Shaping a minibinder against a CBS domain protein

The site on this CBS domain protein from Bacillota poses a problem of mixed chemistry. Much of it consists of loops, where charged side chains and exposed backbone lie beside nonpolar groups. A binder has to cover the nonpolar surface while replacing the hydrogen bonds that polar groups lose when water is displaced. All structures and binding effects here are computed, and none has been tested by experiment.

Target sequence: MNLMTLLKPKGEIEYLHKEDTLRQGLERMRIYGYTALPVIDEDGCYAGSVNEGDFLWYMLTYHKCDMQELESFQIKEIIRKDWMPPVYVYATIDEMIERASNQNYVPVVDDRNVFIGIITRRDIINAFRRKQDQQTDQNEGIKIQTERIMHVV

Starting binder, 72 residues: MLSRRRRELMAILDAELSVIKALAESGEPPMTPEEAERYQRLSSRPAEEMDDDELEEAVEQAKSLRRALQAR

This is the structural model for those sequences.
Amino acid sequence: MNLMTLLKPKGEIEYLHKEDTLRQGLERMRIYGYTALPVIDEDGCYAGSVNEGDFLWYMLTYHKCDMQELESFQIKEIIRKDWMPPVYVYATIDEMIERASNQNYVPVVDDRNVFIGIITRRDIINAFRRKQDQQTDQNEGIKIQTERIMHVV
Amino acid sequence: MLSRRRRELMAILDAELSVIKALAESGEPPMTPEEAERYQRLSSRPAEEMDDDELEEAVEQAKSLRRALQAR
Repeated sequence: MNLMTLLKPKGEIEYLHKEDTLRQGLERMRIYGYTALPVIDEDGCYAGSVNEGDFLWYMLTYHKCDMQELESFQIKEIIRKDWMPPVYVYATIDEMIERASNQNYVPVVDDRNVFIGIITRRDIINAFRRKQDQQTDQNEGIKIQTERIMHVV
Repeated sequence: MLSRRRRELMAILDAELSVIKALAESGEPPMTPEEAERYQRLSSRPAEEMDDDELEEAVEQAKSLRRALQAR
């Protein structure tokens, strides 16, 4: 299984720049309904990730609840670098599975640490379900692994 | 001076080509000769030498190739 077949590249996902204002970051998360987004620096390298809780705790700790004040501070103020660690494009399946057990998406970087996209836990799980079904389904013409009920996560 | 849009297109193209390169180096799926030729044409052109229309087209061609490889 080649994990890069699951990659959602940078141009098809939302992300933040670490110089974006906190207001810009919150607005993007609200508009697209994301609870967490990757962050890149000026060179396009992966700088970490943020979630809605990071904004909340920053505002509560420093009493910065006015959206106009949030224009004065940047995403780099709230990045947790220890959270959502990336993998290299040549990560093994075992590395990817361990990462996906602890985080909803896995940021992927190249050998320059440039952010190229993400692989989601959901897509990893679905790929393993398809692989397992292909190995157990020896009858030709039978491919029965359609999830007919959509789950909201 | 590079516009914000042009810088974003160049970054997107670079990311798409990085994914295609990783797929090509894995050999899973193996590239067809036609796909390999498309990759060579895309990767041999410096993005700095493209105008904005050429850059937009290169991005779409890279996305098309990446999607074809990912679908197999």

The binder meets the target mainly through helices 1 and 3. Each mutant is made from the best design so far and compared with it.

1. After E16K/A22S in helix 1, the binder is predicted to bind far more loosely. Its Glu16 originally rests against target Pro9, near the like-charged Glu12, while its Ala22 grazes target Met4 and Val89. Lysine might seem a better neighbour for Glu12, but the mutant cannot be placed reliably, and neither substitution can be blamed separately.

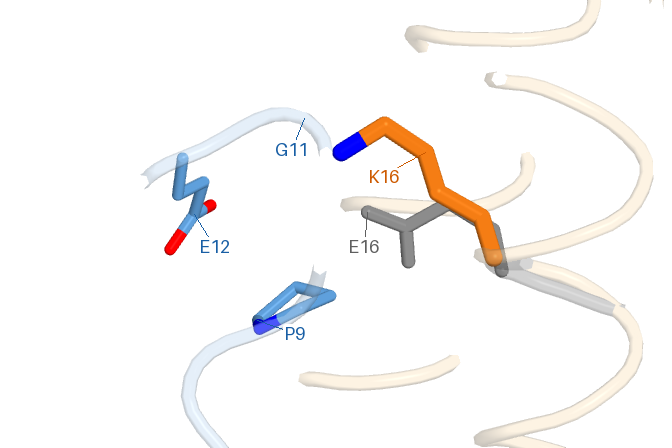
E16K laid onto the earlier pose near target Pro9, Gly11 and Glu12, with the old side chain gray, the new one orange and target residues blue. Each close-up shows one of several predicted models, with close polar atoms joined by dashes; the text counts only contacts that most of the models share.

2. The D14N mutant's estimated affinity is close to that of the starting design. In helix 1, Asp14 forms a salt bridge with target Arg112 but lies near negative Asp110; neutral asparagine only brushes both. Lost attraction and relieved repulsion may cancel, and Asp14 stays.

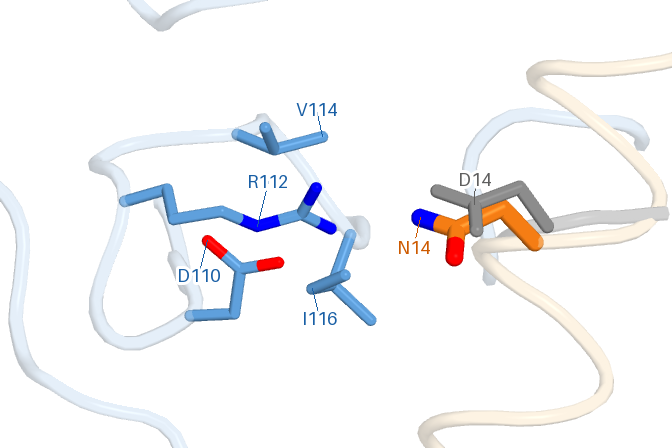
D14N beside target Asp110, Arg112, Val114 and Ile116.

3. For E16Y, the predicted verdict is an impaired binder. Tyrosine replaces the glutamate lying against target Pro9, and no dependable binding arrangement emerges. As with lysine, removing the negative charge near target Glu12 brings no evident benefit, perhaps because glutamate fits this space better.

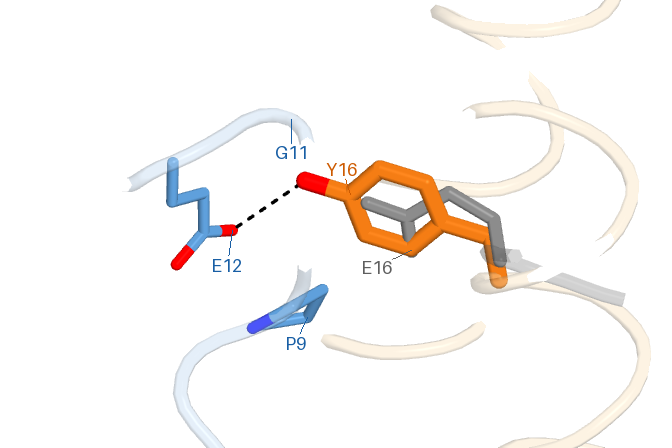
E16Y with target Pro9, Gly11 and Glu12.

4. After A11Q in helix 1, the binder is expected to bind far more tightly. Alanine scarcely reaches target Lys10, whereas glutamine hydrogen-bonds to both Lys10 and the backbone of Glu42. Its longer side chain ends in an amide that can donate and accept hydrogen bonds, which probably lets it link the two loops. Binder Glu8 also gains a hydrogen bond to target Tyr15. A11Q is carried forward.

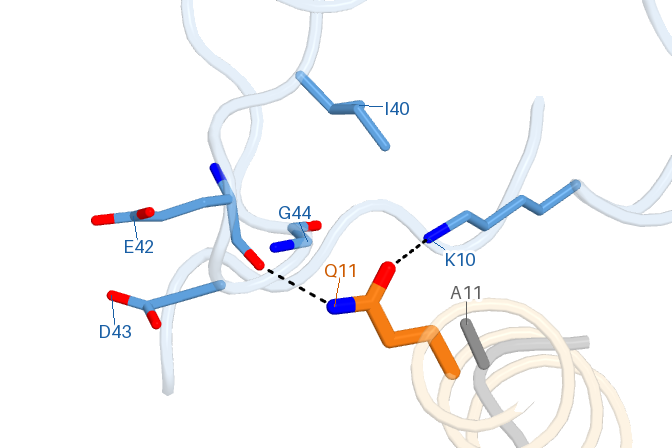
A11Q among target Lys10, Ile40, Glu42, Asp43 and Gly44.

5. The L23R/A71S mutant's affinity is estimated to be far below that of the best design so far. Leu23 in helix 1 nestles against target Met4 and Thr5; with arginine, the binder sits differently and this residue merely skims target Pro9. Position 71 in helix 3 makes no lasting contact in either form, so charge at a nonpolar contact is the likelier cause.

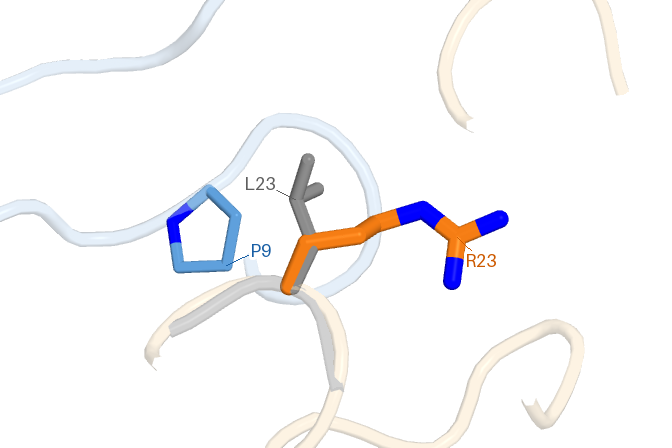
L23R near target Pro9, with the old binder laid onto the new pose.

6. For D14E, the prediction is an equivalent binder. Glutamate reproduces both the salt bridge with target Arg112 and the proximity to Asp110. The extra methylene apparently leaves the charge balance unchanged, and the substitution is not kept.

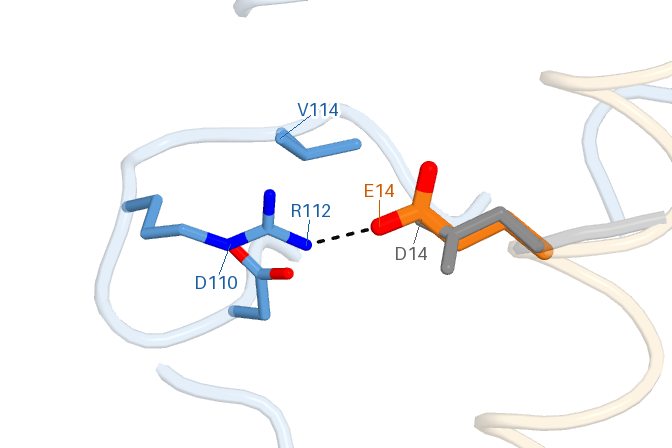
D14E beside target Asp110, Arg112 and Val114.

7. After E25L in helix 1, modelled binding is looser. Glutamate both lies against target Tyr90 and hydrogen-bonds to it, while leucine retains only the packing. Binder Ala22 gains contact with target Met4, but this seems not to repay the lost bond.

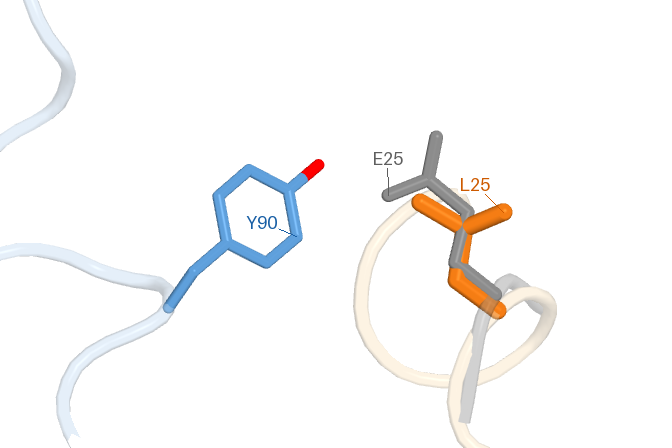
E25L next to target Tyr90.

8. The Q11P mutant's estimated affinity is far lower than that of the best design so far. The hydrogen bonds to target Lys10 and Glu42 disappear, as does the one from binder Glu8 to target Tyr15. Proline also lacks a backbone NH and may distort helix 1. New contacts from binder Ala15 and Gln70 do not appear to compensate.

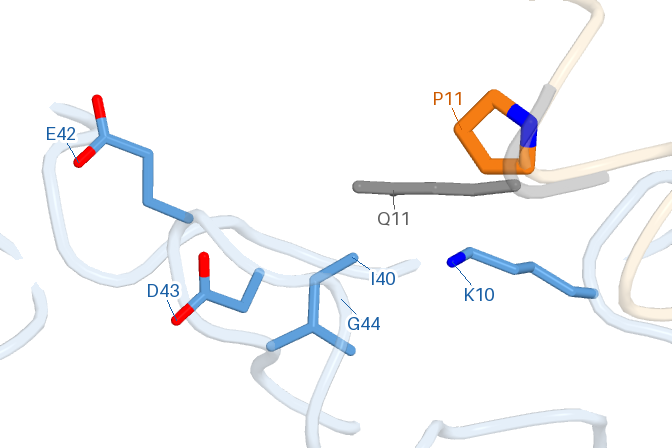
Q11P among target Lys10, Ile40, Glu42, Asp43 and Gly44.

9. For A15W/S18Y, the computed verdict is a severely impaired binder. Both small helix 1 residues originally fit against target Ile116, and with two aromatic rings the binder finds no convincing placement. Crowding is plausible, though either ring or both could be responsible.

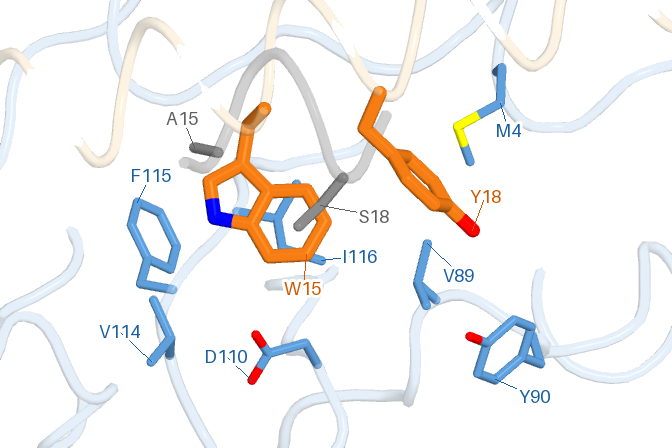
A15W/S18Y with target residues including Tyr90, Asp110, Val114 and Ile116.

10. After E8R in helix 1, the binder is predicted to hold more loosely. Glutamate packs and hydrogen-bonds with target Tyr15, whereas arginine makes only glancing contact with Tyr15 and His17. Binder Gln11 also loses its bond to target Lys10, suggesting that these neighbouring polar contacts support each other.

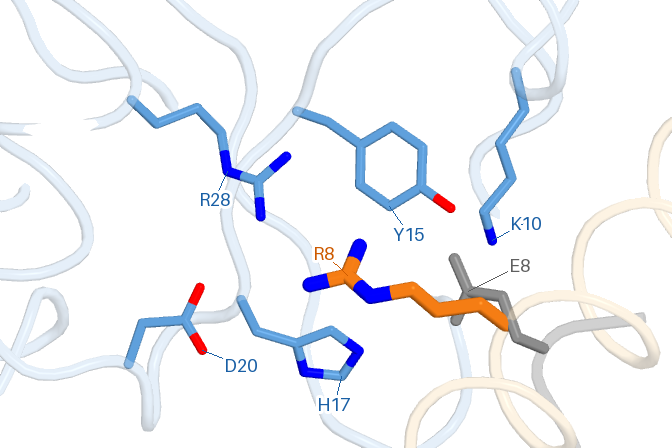
E8R near target Lys10, Tyr15 and His17.

11. The L23Q/Q70Y mutant's affinity is estimated to be lower than that of the best design so far. Binder position 23 trades packing against target Met4 and Thr5 for a hydrogen bond to Asn2. In helix 3, Gln70 bonds to the target backbone at Met4 and Leu7; tyrosine lies against Met4 and Thr5 but keeps only the Met4 bond. Several other helix 1 contacts shift, so the cost cannot be assigned to one change.

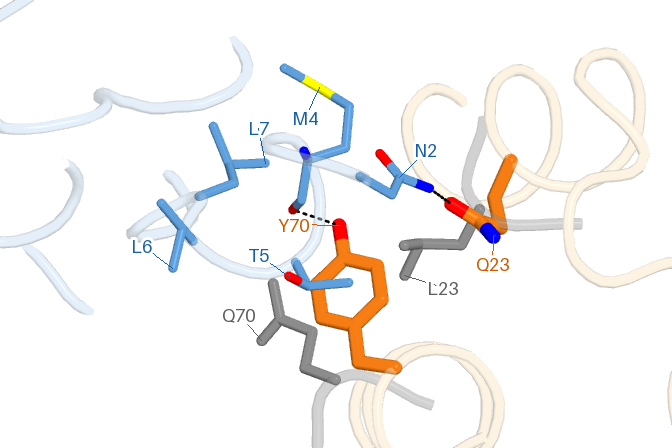
L23Q/Q70Y along target Asn2, Met4, Thr5 and Leu7.

12. For Q11R/L23R, the prediction is a much poorer binder. The binding arrangement changes: binder Arg11 bonds to the backbone of target Tyr90 instead of Lys10 and Glu42, and binder Arg23 leaves target Met4 and Thr5 for a faint contact with Pro9. Both mutants containing L23R are repositioned, which implicates it without isolating it.

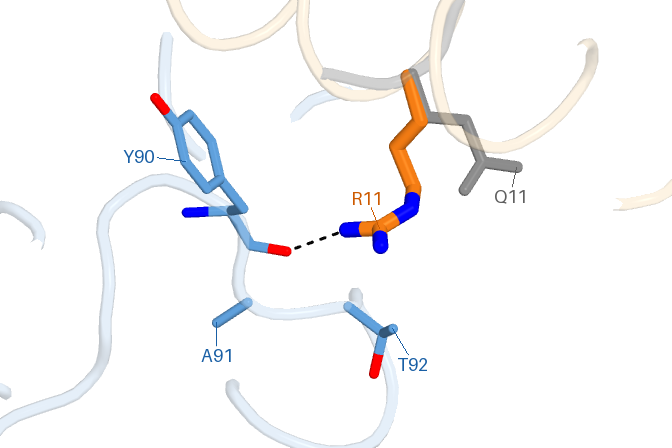
Q11R near target Tyr90, Ala91 and Thr92, with the old binder laid onto the new pose.

13. After R4H/Q11K in helix 1, binding is expected to be far looser. Binder Arg4's salt bridge with target Asp20 and binder Gln11's hydrogen bonds vanish, and neither replacement finds a stable partner. Binder Ala22 and Glu25 also stop packing against target Tyr90. Lysine cannot accept a hydrogen bond as glutamine does, which may explain part of the loss.

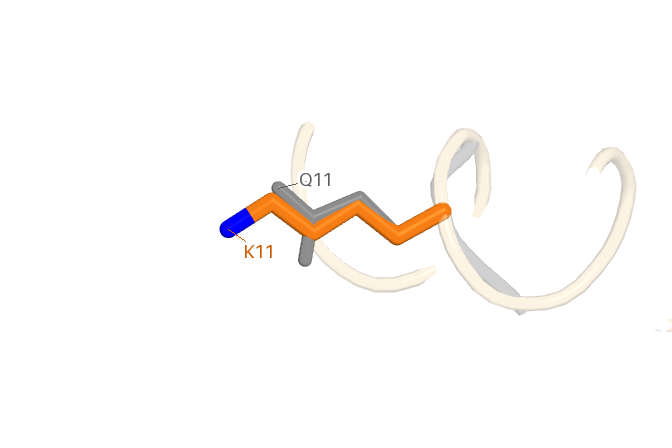
Q11K with the old binder laid onto the new pose and no target residue near enough to draw.

14. The S18T/R66E mutant's estimated affinity falls below that of the best design so far. Threonine preserves serine's contact with target Ile116. In helix 3, position 66 still touches target Pro9 but loses its salt bridge with Glu12. That charge reversal is a plausible cause, although contacts also come and go elsewhere.

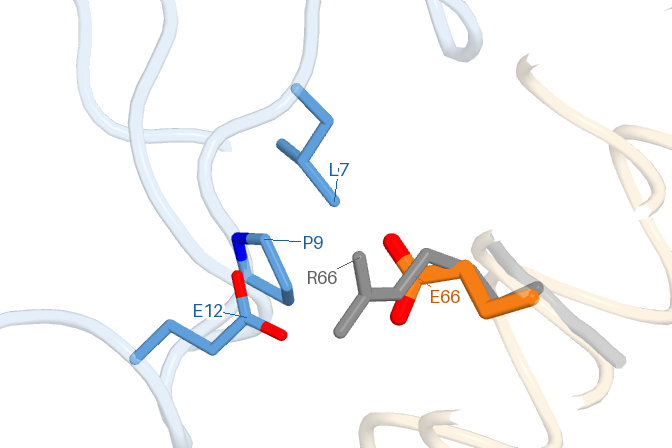
R66E beside target Leu7, Pro9 and Glu12.

15. For D14H/L23M, the predicted verdict is an improved binder. Histidine gives up the salt bridge with target Arg112, but replaces the like-charge encounter with Asp110 by a hydrogen bond and rests against Val114. Flexible, nonpolar methionine retains leucine's contacts with target Met4 and Thr5. Binder Gln11 and Ala22 gain packing against target Lys10 and Met4, respectively. Neither substitution is tested alone, and both are carried forward.

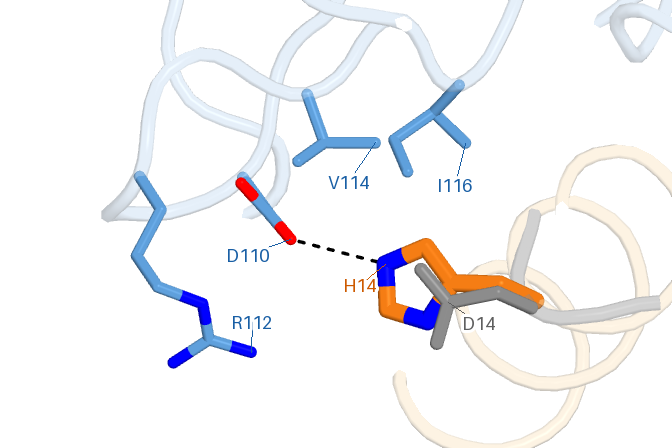
D14H beside target Asp110, Arg112, Val114 and Ile116.

16. After R6T/I12T in helix 1, the binder is predicted to bind about as before. Its position 6 has no persistent target contact either way. The smaller Thr12 loses most of isoleucine's contact with target Gly11, perhaps offset by a new hydrogen bond from binder Glu8 to target His17. The pair is not kept.

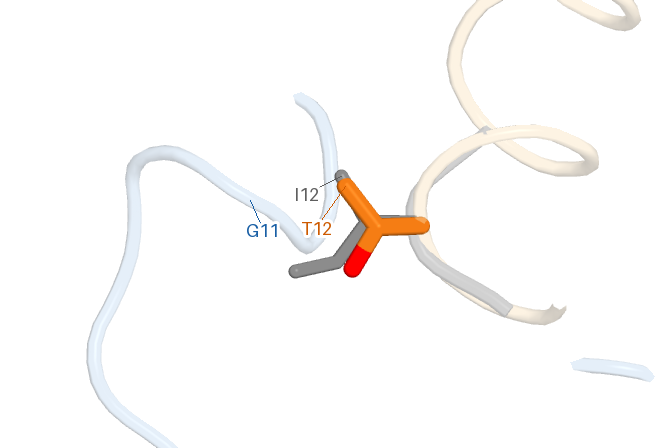
I12T next to target Gly11.

The best design overall carries A11Q/D14H/L23M. Its interface is modelled with confidence, and it is predicted to bind far better than the starting design.

Final sequence: MLSRRRRELMQILHAELSVIKAMAESGEPPMTPEEAERYQRLSSRPAEEMDDDELEEAVEQAKSLRRALQAR

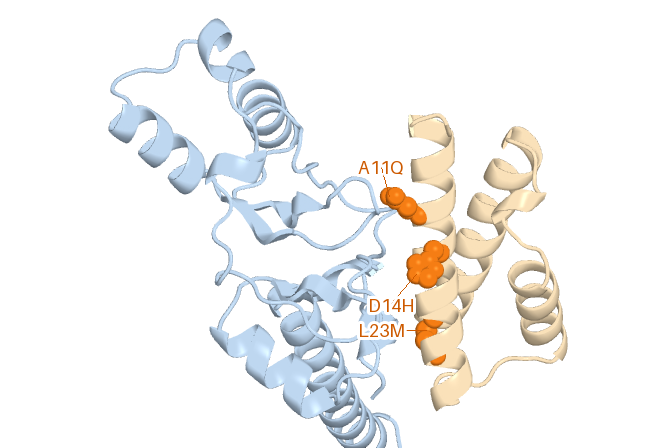
The final complex, with the target pale blue, the binder pale orange and side chains that differ from the start as orange spheres.

The predictions favor a helix 1 with well-matched polar groups around a closely fitting middle. Glutamine at binder position 11 has the clearest support, linking target Lys10 to the Glu42 backbone. Glutamates at binder positions 8 and 25 suit target Tyr15 and Tyr90. Between them, the evidence from paired substitutions favors small residues at 15 and 18 against target Ile116, and histidine at 14 facing target Asp110 together with nonpolar methionine at 23 over target Met4 and Thr5. In helix 3, it favors keeping Arg66 for target Glu12 and Gln70 for the target backbone.

The same predictions argue against proline at binder position 11, arginine at 8, leucine at 25 and replacing Glu16 merely because a like charge is nearby. Less certainly, since these changes come in pairs, they discourage positive residues at 11, bulky rings at 15 and 18, and charged or polar side chains at 23.